# Substitutions at the interface between a nanobody and a bacterial DUF2442 protein

A binder to this site on a bacterial DUF2442 domain-containing protein must meet two kinds of chemistry. Acidic side chains and backbone groups along a strand need polar partners if they give up their water, while a nearby helix and loop present aromatic and aliphatic side chains.

Target sequence: MPGIVTLAAEVTNVSMHCFWLLLGDEELAVPFAAFPWFKSATIEQLSNVERPSENHLYWPQLDMDLSIESIRKPENFPLISRAVDG

Starting nanobody (VHH): QVQLQESGGGLVQPGGSLRLSCAASGFTFSNYVMYWVRQAPEKGLEWVSTINGEGDITYYKDSVKGRFTVSRDNAKNTLYLQMNSLKPEDAAQYYCAKGRFNYDDDPYDIDYLYYRGQGTQVTVSS

Numbering is sequential along each chain and follows no antibody scheme. All structures and outcomes come from structure prediction, with nothing measured experimentally.

In the starting model, the binder's first complementarity-determining region (CDR1) gathers Thr28, Asn31 and Tyr32 around target Asp63. CDR2 lies against target Leu79, and CDR3 pairs backbone to backbone with target Asp65 through binder Asn102. Each step alters the running best, initially this design, and substitutions carry forward only when the variant replaces it.

## Step 1. D104Q/P107V

Binder Asp104 only grazes target Phe77, Pro78 and Leu79, while binder Pro107 rests against the latter two. Predicted binding is reduced, and the starting design remains the running best. The variant has no reliable pose. Losing proline's rigidity may loosen CDR3, although either substitution could be responsible.

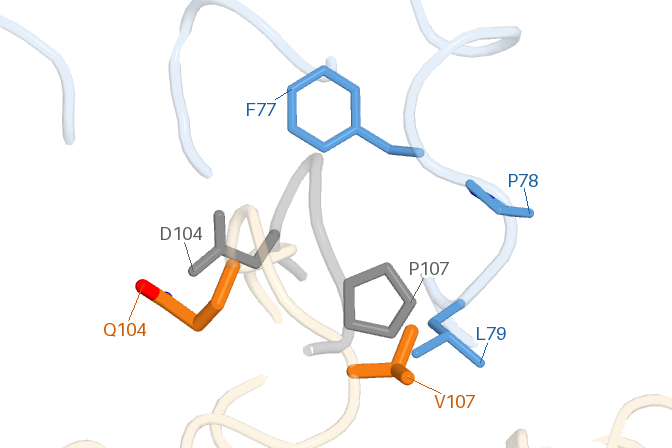
D104Q/P107V beside target Phe77, Pro78 and Leu79, with old side chains gray, new ones orange and target residues blue. Dashes in these pictures mark polar contacts in a single prediction; some don't hold up in repeat predictions, and the text doesn't count them.

## Step 2. N31D/N52G/R100Y

Binder Asn31 hydrogen-bonds to the backbone of target Leu62 and Asp63, and binder Asn52 to that of target Leu79. Binder Arg100 makes marginal contact with target Asp65. The calculation strongly disfavors the combination and cannot place it with confidence. Plausible costs are a new carboxylate beside target Asp63 and the loss of the amide at position 52, but neither is isolated.

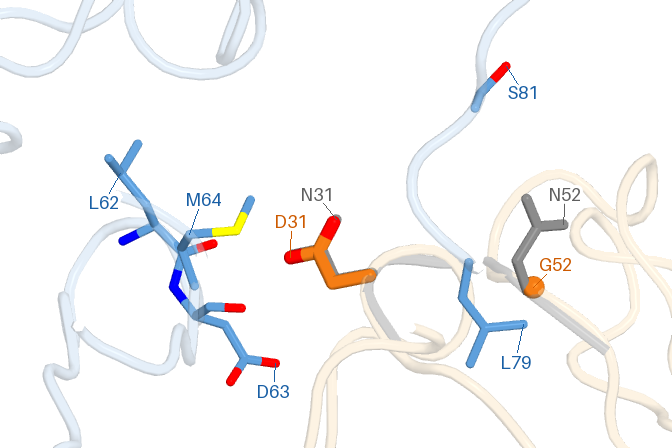
N31D/N52G, with the variant laid onto the earlier design's pose, near target Leu62, Asp63, Met64, Leu79 and Ser81.

## Step 3. T50L

Binder Thr50, in CDR2, sits against target Leu79. The leucine variant is predicted to bind more weakly, and its placement is uncertain. Several binder side chains already surround target Leu79, so a larger residue may crowd them despite its suitably hydrophobic character.

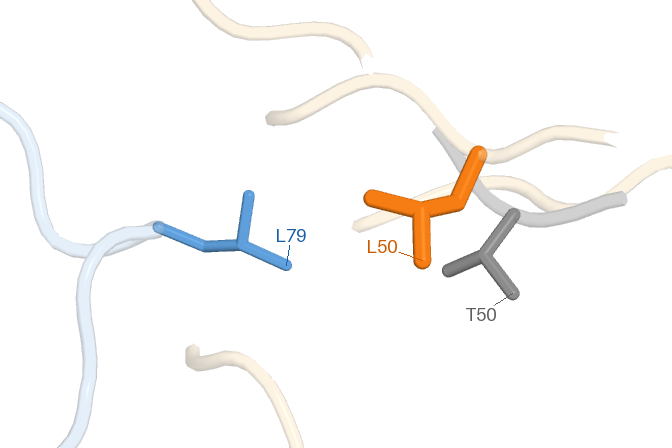
T50L next to target Leu79.

## Step 4. G53P/F101Y/D104G

Binder Gly53 has no persistent target contact, Phe101 lies against target His56 and Ser67, and binder Asp104 skims the target loop around Pro78. Predicted binding is improved, and the variant becomes the running best.

Pro53 now meets target Trp37, Tyr101 extends its packing to target Asp65 and Leu66, and Gly104 just brushes target Phe77. Binder Asn102 gains a hydrogen bond to the backbone of target Asp65, while binder Val33 loses contact with target Leu79. Proline offers a nonpolar ring to the indole, and glycine may let CDR3 settle against the strand, but the credit cannot be divided.

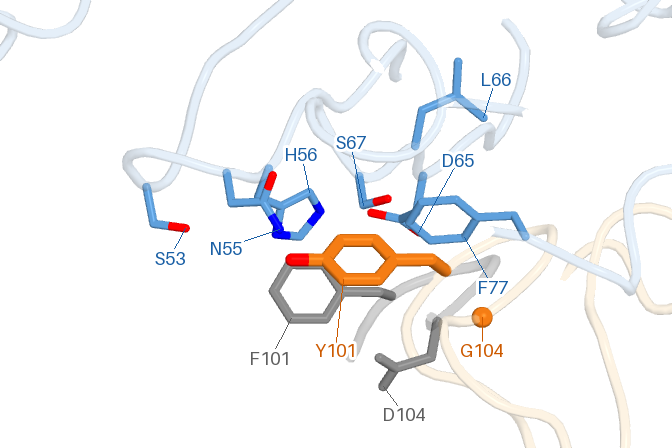
F101Y/D104G among target residues including His56, Asp65, Leu66, Ser67 and Phe77.

## Step 5. G104F

Binder Gly104 lies at the fringe of the interface, scarcely reaching target Phe77. Phenylalanine is predicted to be severely damaging, and no dependable pose emerges. The loop probably needs glycine's small size or backbone freedom here, even with a potential aromatic partner nearby.

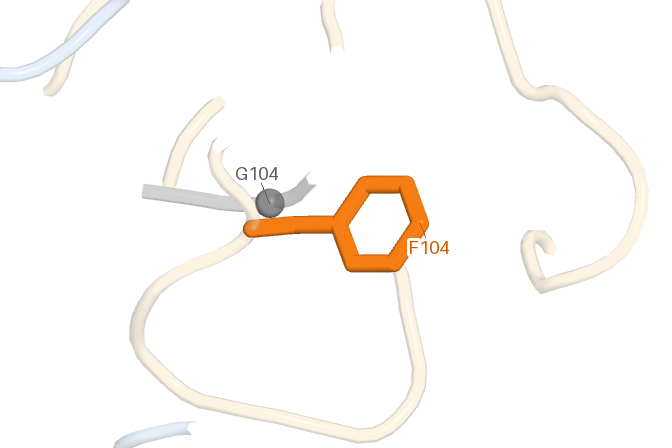
G104F, with the variant laid onto the earlier design's pose and no target residue close enough to draw.

## Step 6. N52D

Binder Asn52 rests on target Leu79 and hydrogen-bonds to its backbone. Aspartate is predicted to destabilize the complex greatly, leaving its geometry unresolved. The two side chains have nearly the same shape, so chemistry is the likely cause: aspartate lacks the amide's hydrogen-bond donor and brings a charge that is costly to bury beside leucine.

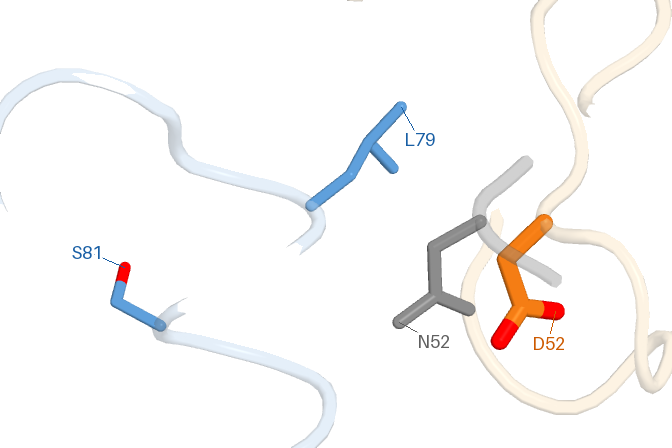
N52D beside target Leu79 and Ser81.

## Step 7. D106N

Binder Asp106, in CDR3, makes no lasting contact with the target. Its conversion to the amide is favored by the calculation and joins the running best. Asn106 also stays clear of the target, and binder Asn102 loses the hydrogen bond gained in step 4, so the contacts do not explain the result. Removing negative charge may ease the approach to an acidic site.

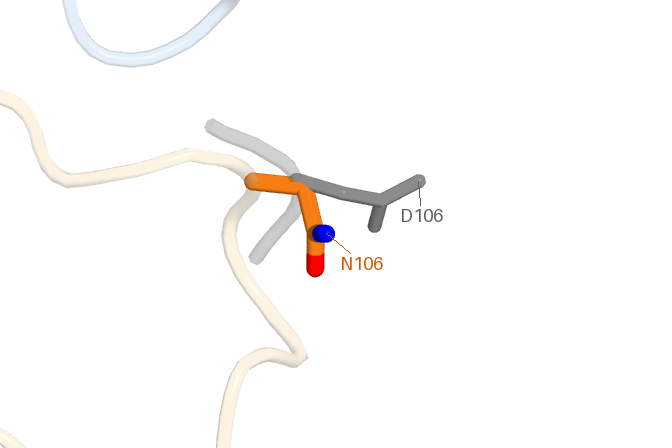
D106N, with no target residue near enough to be shown.

## Step 8. Y101H/Y103F

Binder Tyr101 covers target His56, Asp65, Leu66 and Ser67. Binder Tyr103 nestles among target Phe35, Trp37, Leu79 and Ile80 and hydrogen-bonds to the backbone of target Ala34. Predicted binding is sharply reduced, with no trustworthy pose. The smaller ring at 101 may cover less surface, and the missing hydroxyl at 103 may remove a polar anchor, but the effects cannot be separated.

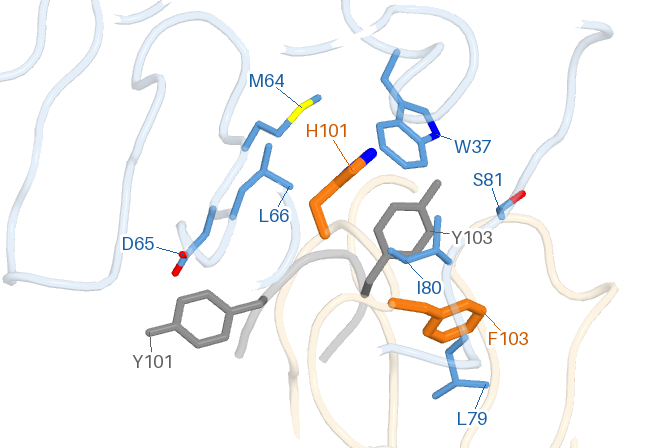
Y101H/Y103F with target Trp37, Met64, Asp65, Leu66, Leu79, Ile80 and Ser81.

## Step 9. E54F

Binder Glu54, in CDR2, touches target Ser81. The variant is predicted to bind much more weakly. Phe54 lies against target Pro36 and Trp37, and binder Asn102 gains packing with target Asp65. However, binder Asn52 and Asp56 lose their hydrogen bonds to target Leu79 and Ser81, respectively, and binder Ile57 leaves target Leu79. In this sequence, the new aromatic contact apparently fails to offset the disturbance to CDR2.

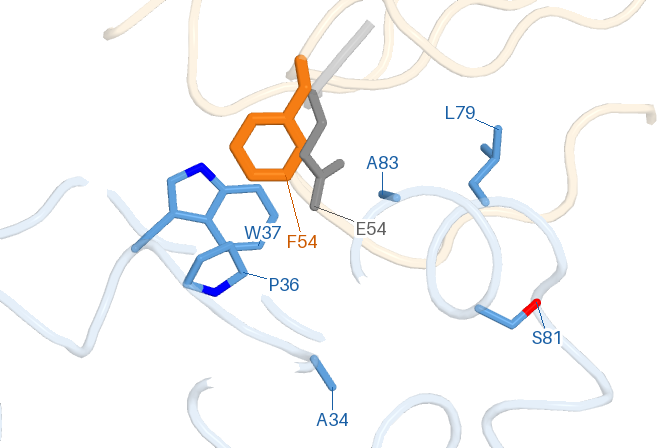
E54F with target Ala34, Pro36, Trp37, Leu79, Ser81 and Ala83.

## Step 10. Y32K

Binder Tyr32 engages target Asp63 and Asp65 through both packing and hydrogen bonds. Lysine is disfavored by the calculation. The pose shifts, with Lys32 forming a salt bridge to target Asp63 and a hydrogen bond to its backbone. Binder Asn31 reaches target Trp37, and binder Glu54 and Asp56 pair with target Arg82. These gains seem insufficient here, since position 32 releases target Asp65 and the CDR2 contacts lost in step 9 disappear again.

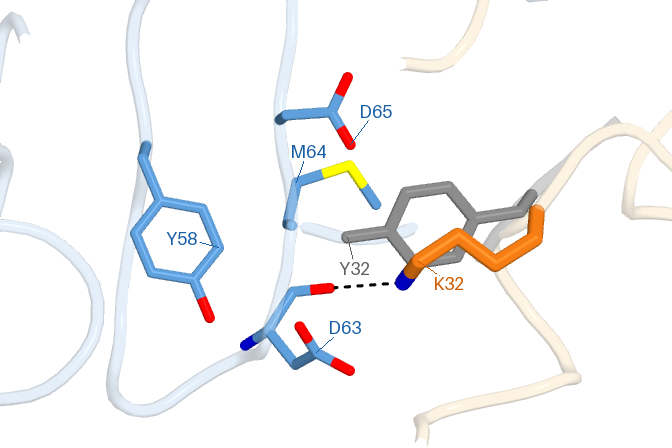
Y32K near target Tyr58, Asp63, Met64 and Asp65.

## Step 11. N31R/Y32F/N106S

Binder Asn31 bonds to the backbone of target Leu62 and Asp63 and touches target Met64. Binder Tyr32 spans target Asp63 and Asp65, whereas binder Asn106 has no stable partner. Together the substitutions are predicted to be highly damaging, and the binder cannot be positioned reliably. Disrupted CDR1 hydrogen bonding is a reasonable explanation, which added positive charge evidently does not overcome.

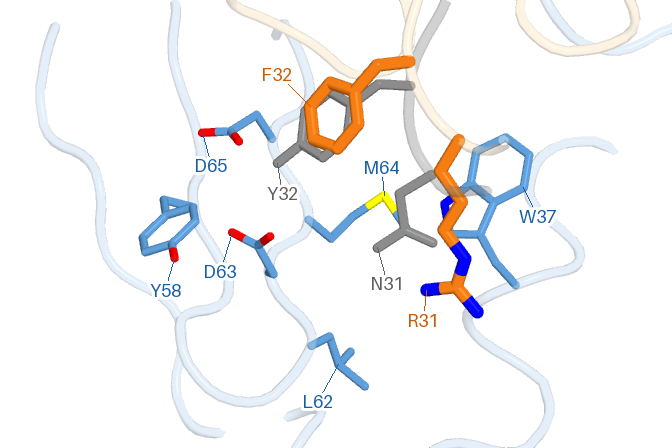
N31R/Y32F with target Trp37, Tyr58, Leu62, Asp63, Met64 and Asp65.

## Step 12. Y32F

This substitution removes only the hydroxyl of binder Tyr32, the residue hydrogen-bonded to target Asp63 and Asp65. Predicted binding is greatly reduced, again without a credible pose. Y32F alone could therefore account for step 11, leaving the other substitutions there unjudged. Both tyrosine and lysine can donate hydrogen bonds, which suggests that this acidic strand needs a donor more than a ring.

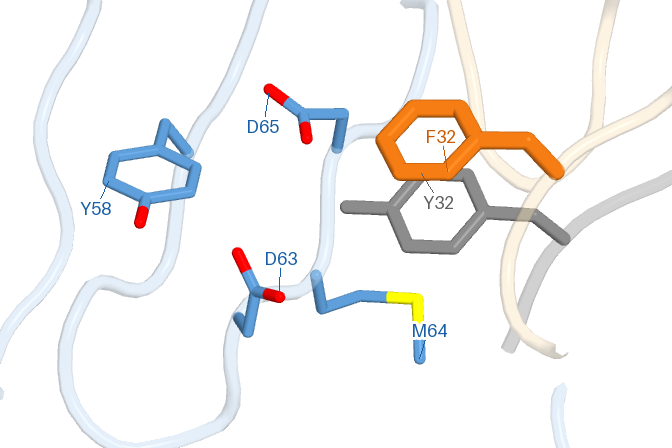
Y32F near target Tyr58, Asp63, Met64 and Asp65.

## Step 13. Y101F/G104D

Two binder positions return to their starting residues: Tyr101, which lies on target His56 and Asp65 through Ser67, and Gly104, which grazes target Phe77. The calculation strongly disfavors the pair. Phe101 now contacts target Trp37, Met64, Asp65 and Leu66, Asp104 remains peripheral, and binder Tyr103 loses its hydrogen bond to target Ala34. Since binder Pro53 is retained, at least one CDR3 substitution from step 4 appears to matter, perhaps by setting the loop's position.

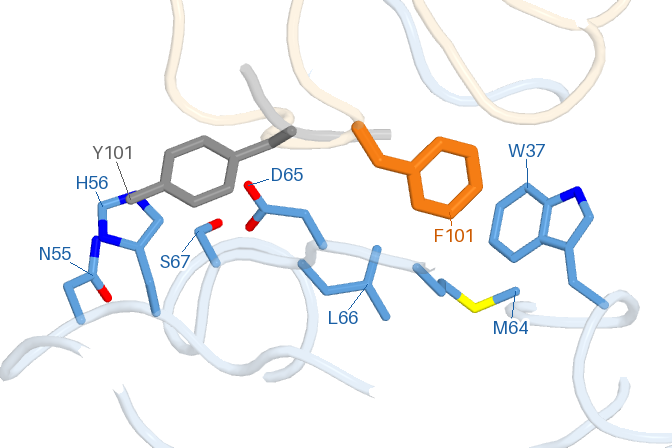
Y101F among target Trp37, Asn55, His56, Met64, Asp65, Leu66 and Ser67.

## Step 14. Y32K/E54F

The substitutions of steps 9 and 10 are combined, replacing binder Tyr32 at target Asp63 and Asp65, and binder Glu54 at target Ser81. Although each is disfavored alone, together they are predicted to stabilize the complex, and the variant becomes the running best.

In a shifted pose, Lys32 forms a salt bridge with target Asp63 and bonds to its backbone, while Phe54 lies against target Pro36, Trp37 and Arg82. Binder Asp56 pairs with target Arg82, binder Asn31 meets target Trp37, and the backbone of binder Asn102 bonds to target Asp65. The CDR2 contacts lost with either single substitution are lost here too. One interpretation is that both substitutions incur the same cost, which only their combined gains repay.

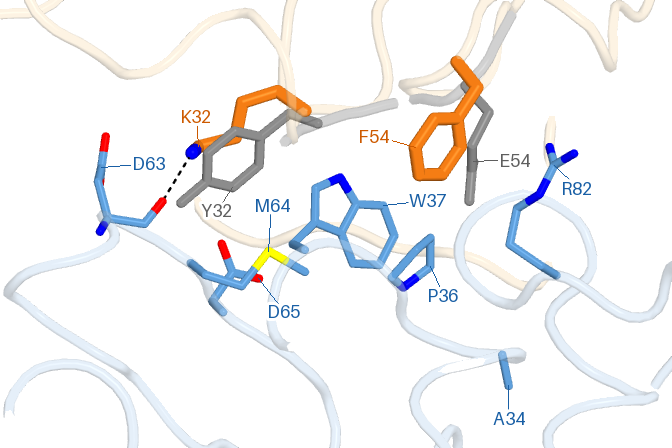
Y32K/E54F with target Ala34, Pro36, Trp37, Asp63, Met64, Asp65 and Arg82.

## Step 15. T50S/G104V

Binder Thr50 touches target Leu79, with which binder Gly104 now shares a backbone-to-backbone hydrogen bond. The variant is predicted to bind far more weakly. Ser50 keeps its contact and binder Tyr103 gains one with target Phe77, but Val104 no longer engages the target. Branched valine may prevent a conformation available to glycine, consistent with step 5, though T50S could also contribute.

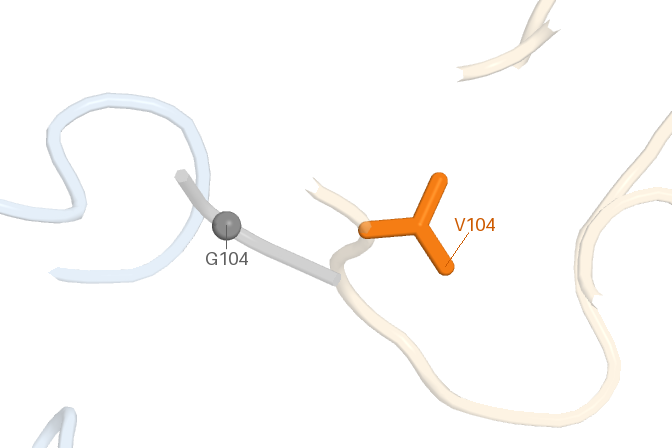
G104V, with the old binder laid onto the new pose and no target residue within drawing range.

## Step 16. Y101F/D105Y/I110P

Binder Tyr101 contacts target His56, binder Asp105 contacts target Phe77, and binder Ile110 has no regular target partner. The set is predicted to destabilize the complex. Phe101 stays on target His56, but Tyr105 loses target Phe77, and the backbone bond between binder Gly104 and target Leu79 disappears. The bulkier tyrosine or the proline may reshape CDR3, although no single cause is established.

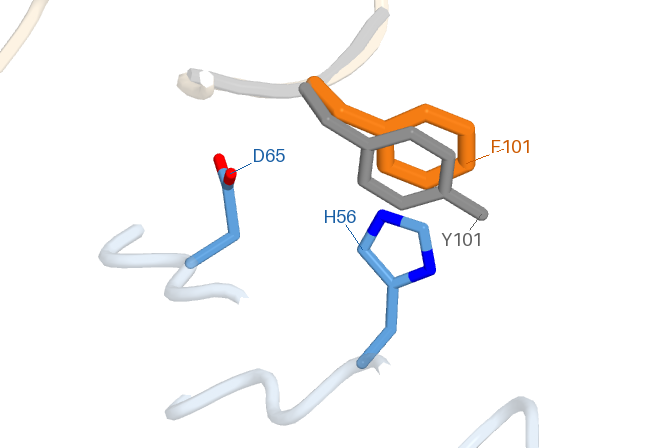
Y101F beside target His56 and Asp65.

## Step 17. K32N/Y101F

Binder Lys32 holds target Asp63 by a salt bridge and a hydrogen bond to its backbone, while binder Tyr101 leans on target His56. Predicted binding is much reduced. Asn32 makes no sustained contact, whereas Phe101 preserves the packing. The short, neutral asparagine probably cannot replace lysine's reach and charge, but a cost from Y101F is not excluded.

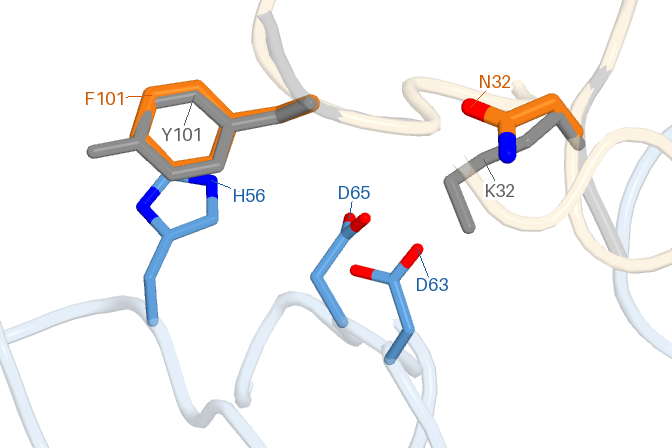
K32N/Y101F with target His56, Asp63 and Asp65.

## Step 18. N31V/R100N/Y101K

Binder Asn31 lies against target Trp37 and Met64 and bonds to the backbone of target Leu62 and Asp63. Binder Arg100 skims target Asp65, and binder Tyr101 touches target His56. The combination is strongly disfavored by the calculation.

Val31 retains the packing without the hydrogen bonds, Asn100 is disengaged, and Lys101 only brushes target Asp65. Binder Lys32 gains a salt bridge to that aspartate, but binder Asn102 stops packing against it and binder Gly104 loses its bond to target Leu79. The added ion pair seems a poor exchange for these losses, whose individual weights are unknown.

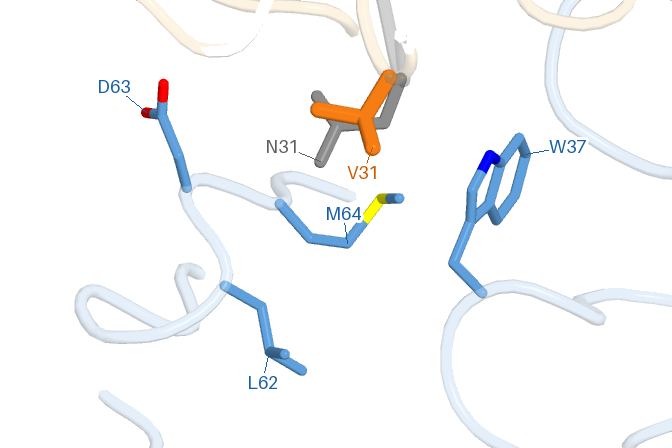
N31V beside target Trp37, Leu62, Asp63 and Met64.

## The resulting design and what the predictions favor

The overall best is the design from step 14, carrying Y32K/G53P/E54F/F101Y/D104G/D106N. It is predicted to bind much more tightly than the starting nanobody, and its interface is modelled with confidence.

Final sequence: QVQLQESGGGLVQPGGSLRLSCAASGFTFSNKVMYWVRQAPEKGLEWVSTINPFGDITYYKDSVKGRFTVSRDNAKNTLYLQMNSLKPEDAAQYYCAKGRYNYGDNPYDIDYLYYRGQGTQVTVSS

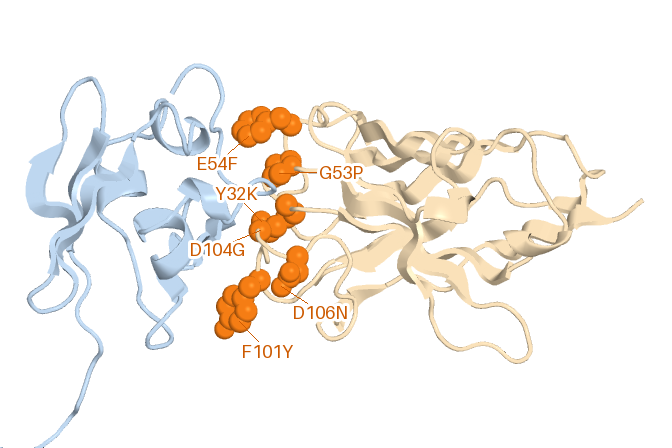
The whole final complex, with the target pale blue, the binder pale orange and side chains that differ from the start as orange spheres.

At the acidic strand, the predictions favor well-placed hydrogen-bonding groups: binder Thr28, Asn31 and Lys32 around target Asp63, and binder Asn102 at target Asp65. Around target Trp37 they favor the nonpolar rings of binder Pro53 and Phe54, with binder Asp56 pairing with target Arg82. Lys32 and Phe54 are favored only as a pair.

Target Leu79 is enclosed by binder Val33, Thr50, Asn52, Tyr59 and Pro107, and bonds to the backbone of binder Gly104. Every variant that replaces this glycine is disfavored. The same holds for binder Tyr101, on target His56, although that position is never varied alone. Away from direct contact, neutral asparagine is preferred to aspartate at binder position 106.

The predictions argue against a large side chain at binder position 50 or 104, a carboxylate at 52, and a residue at 32 that cannot reach and donate a hydrogen bond to target Asp63.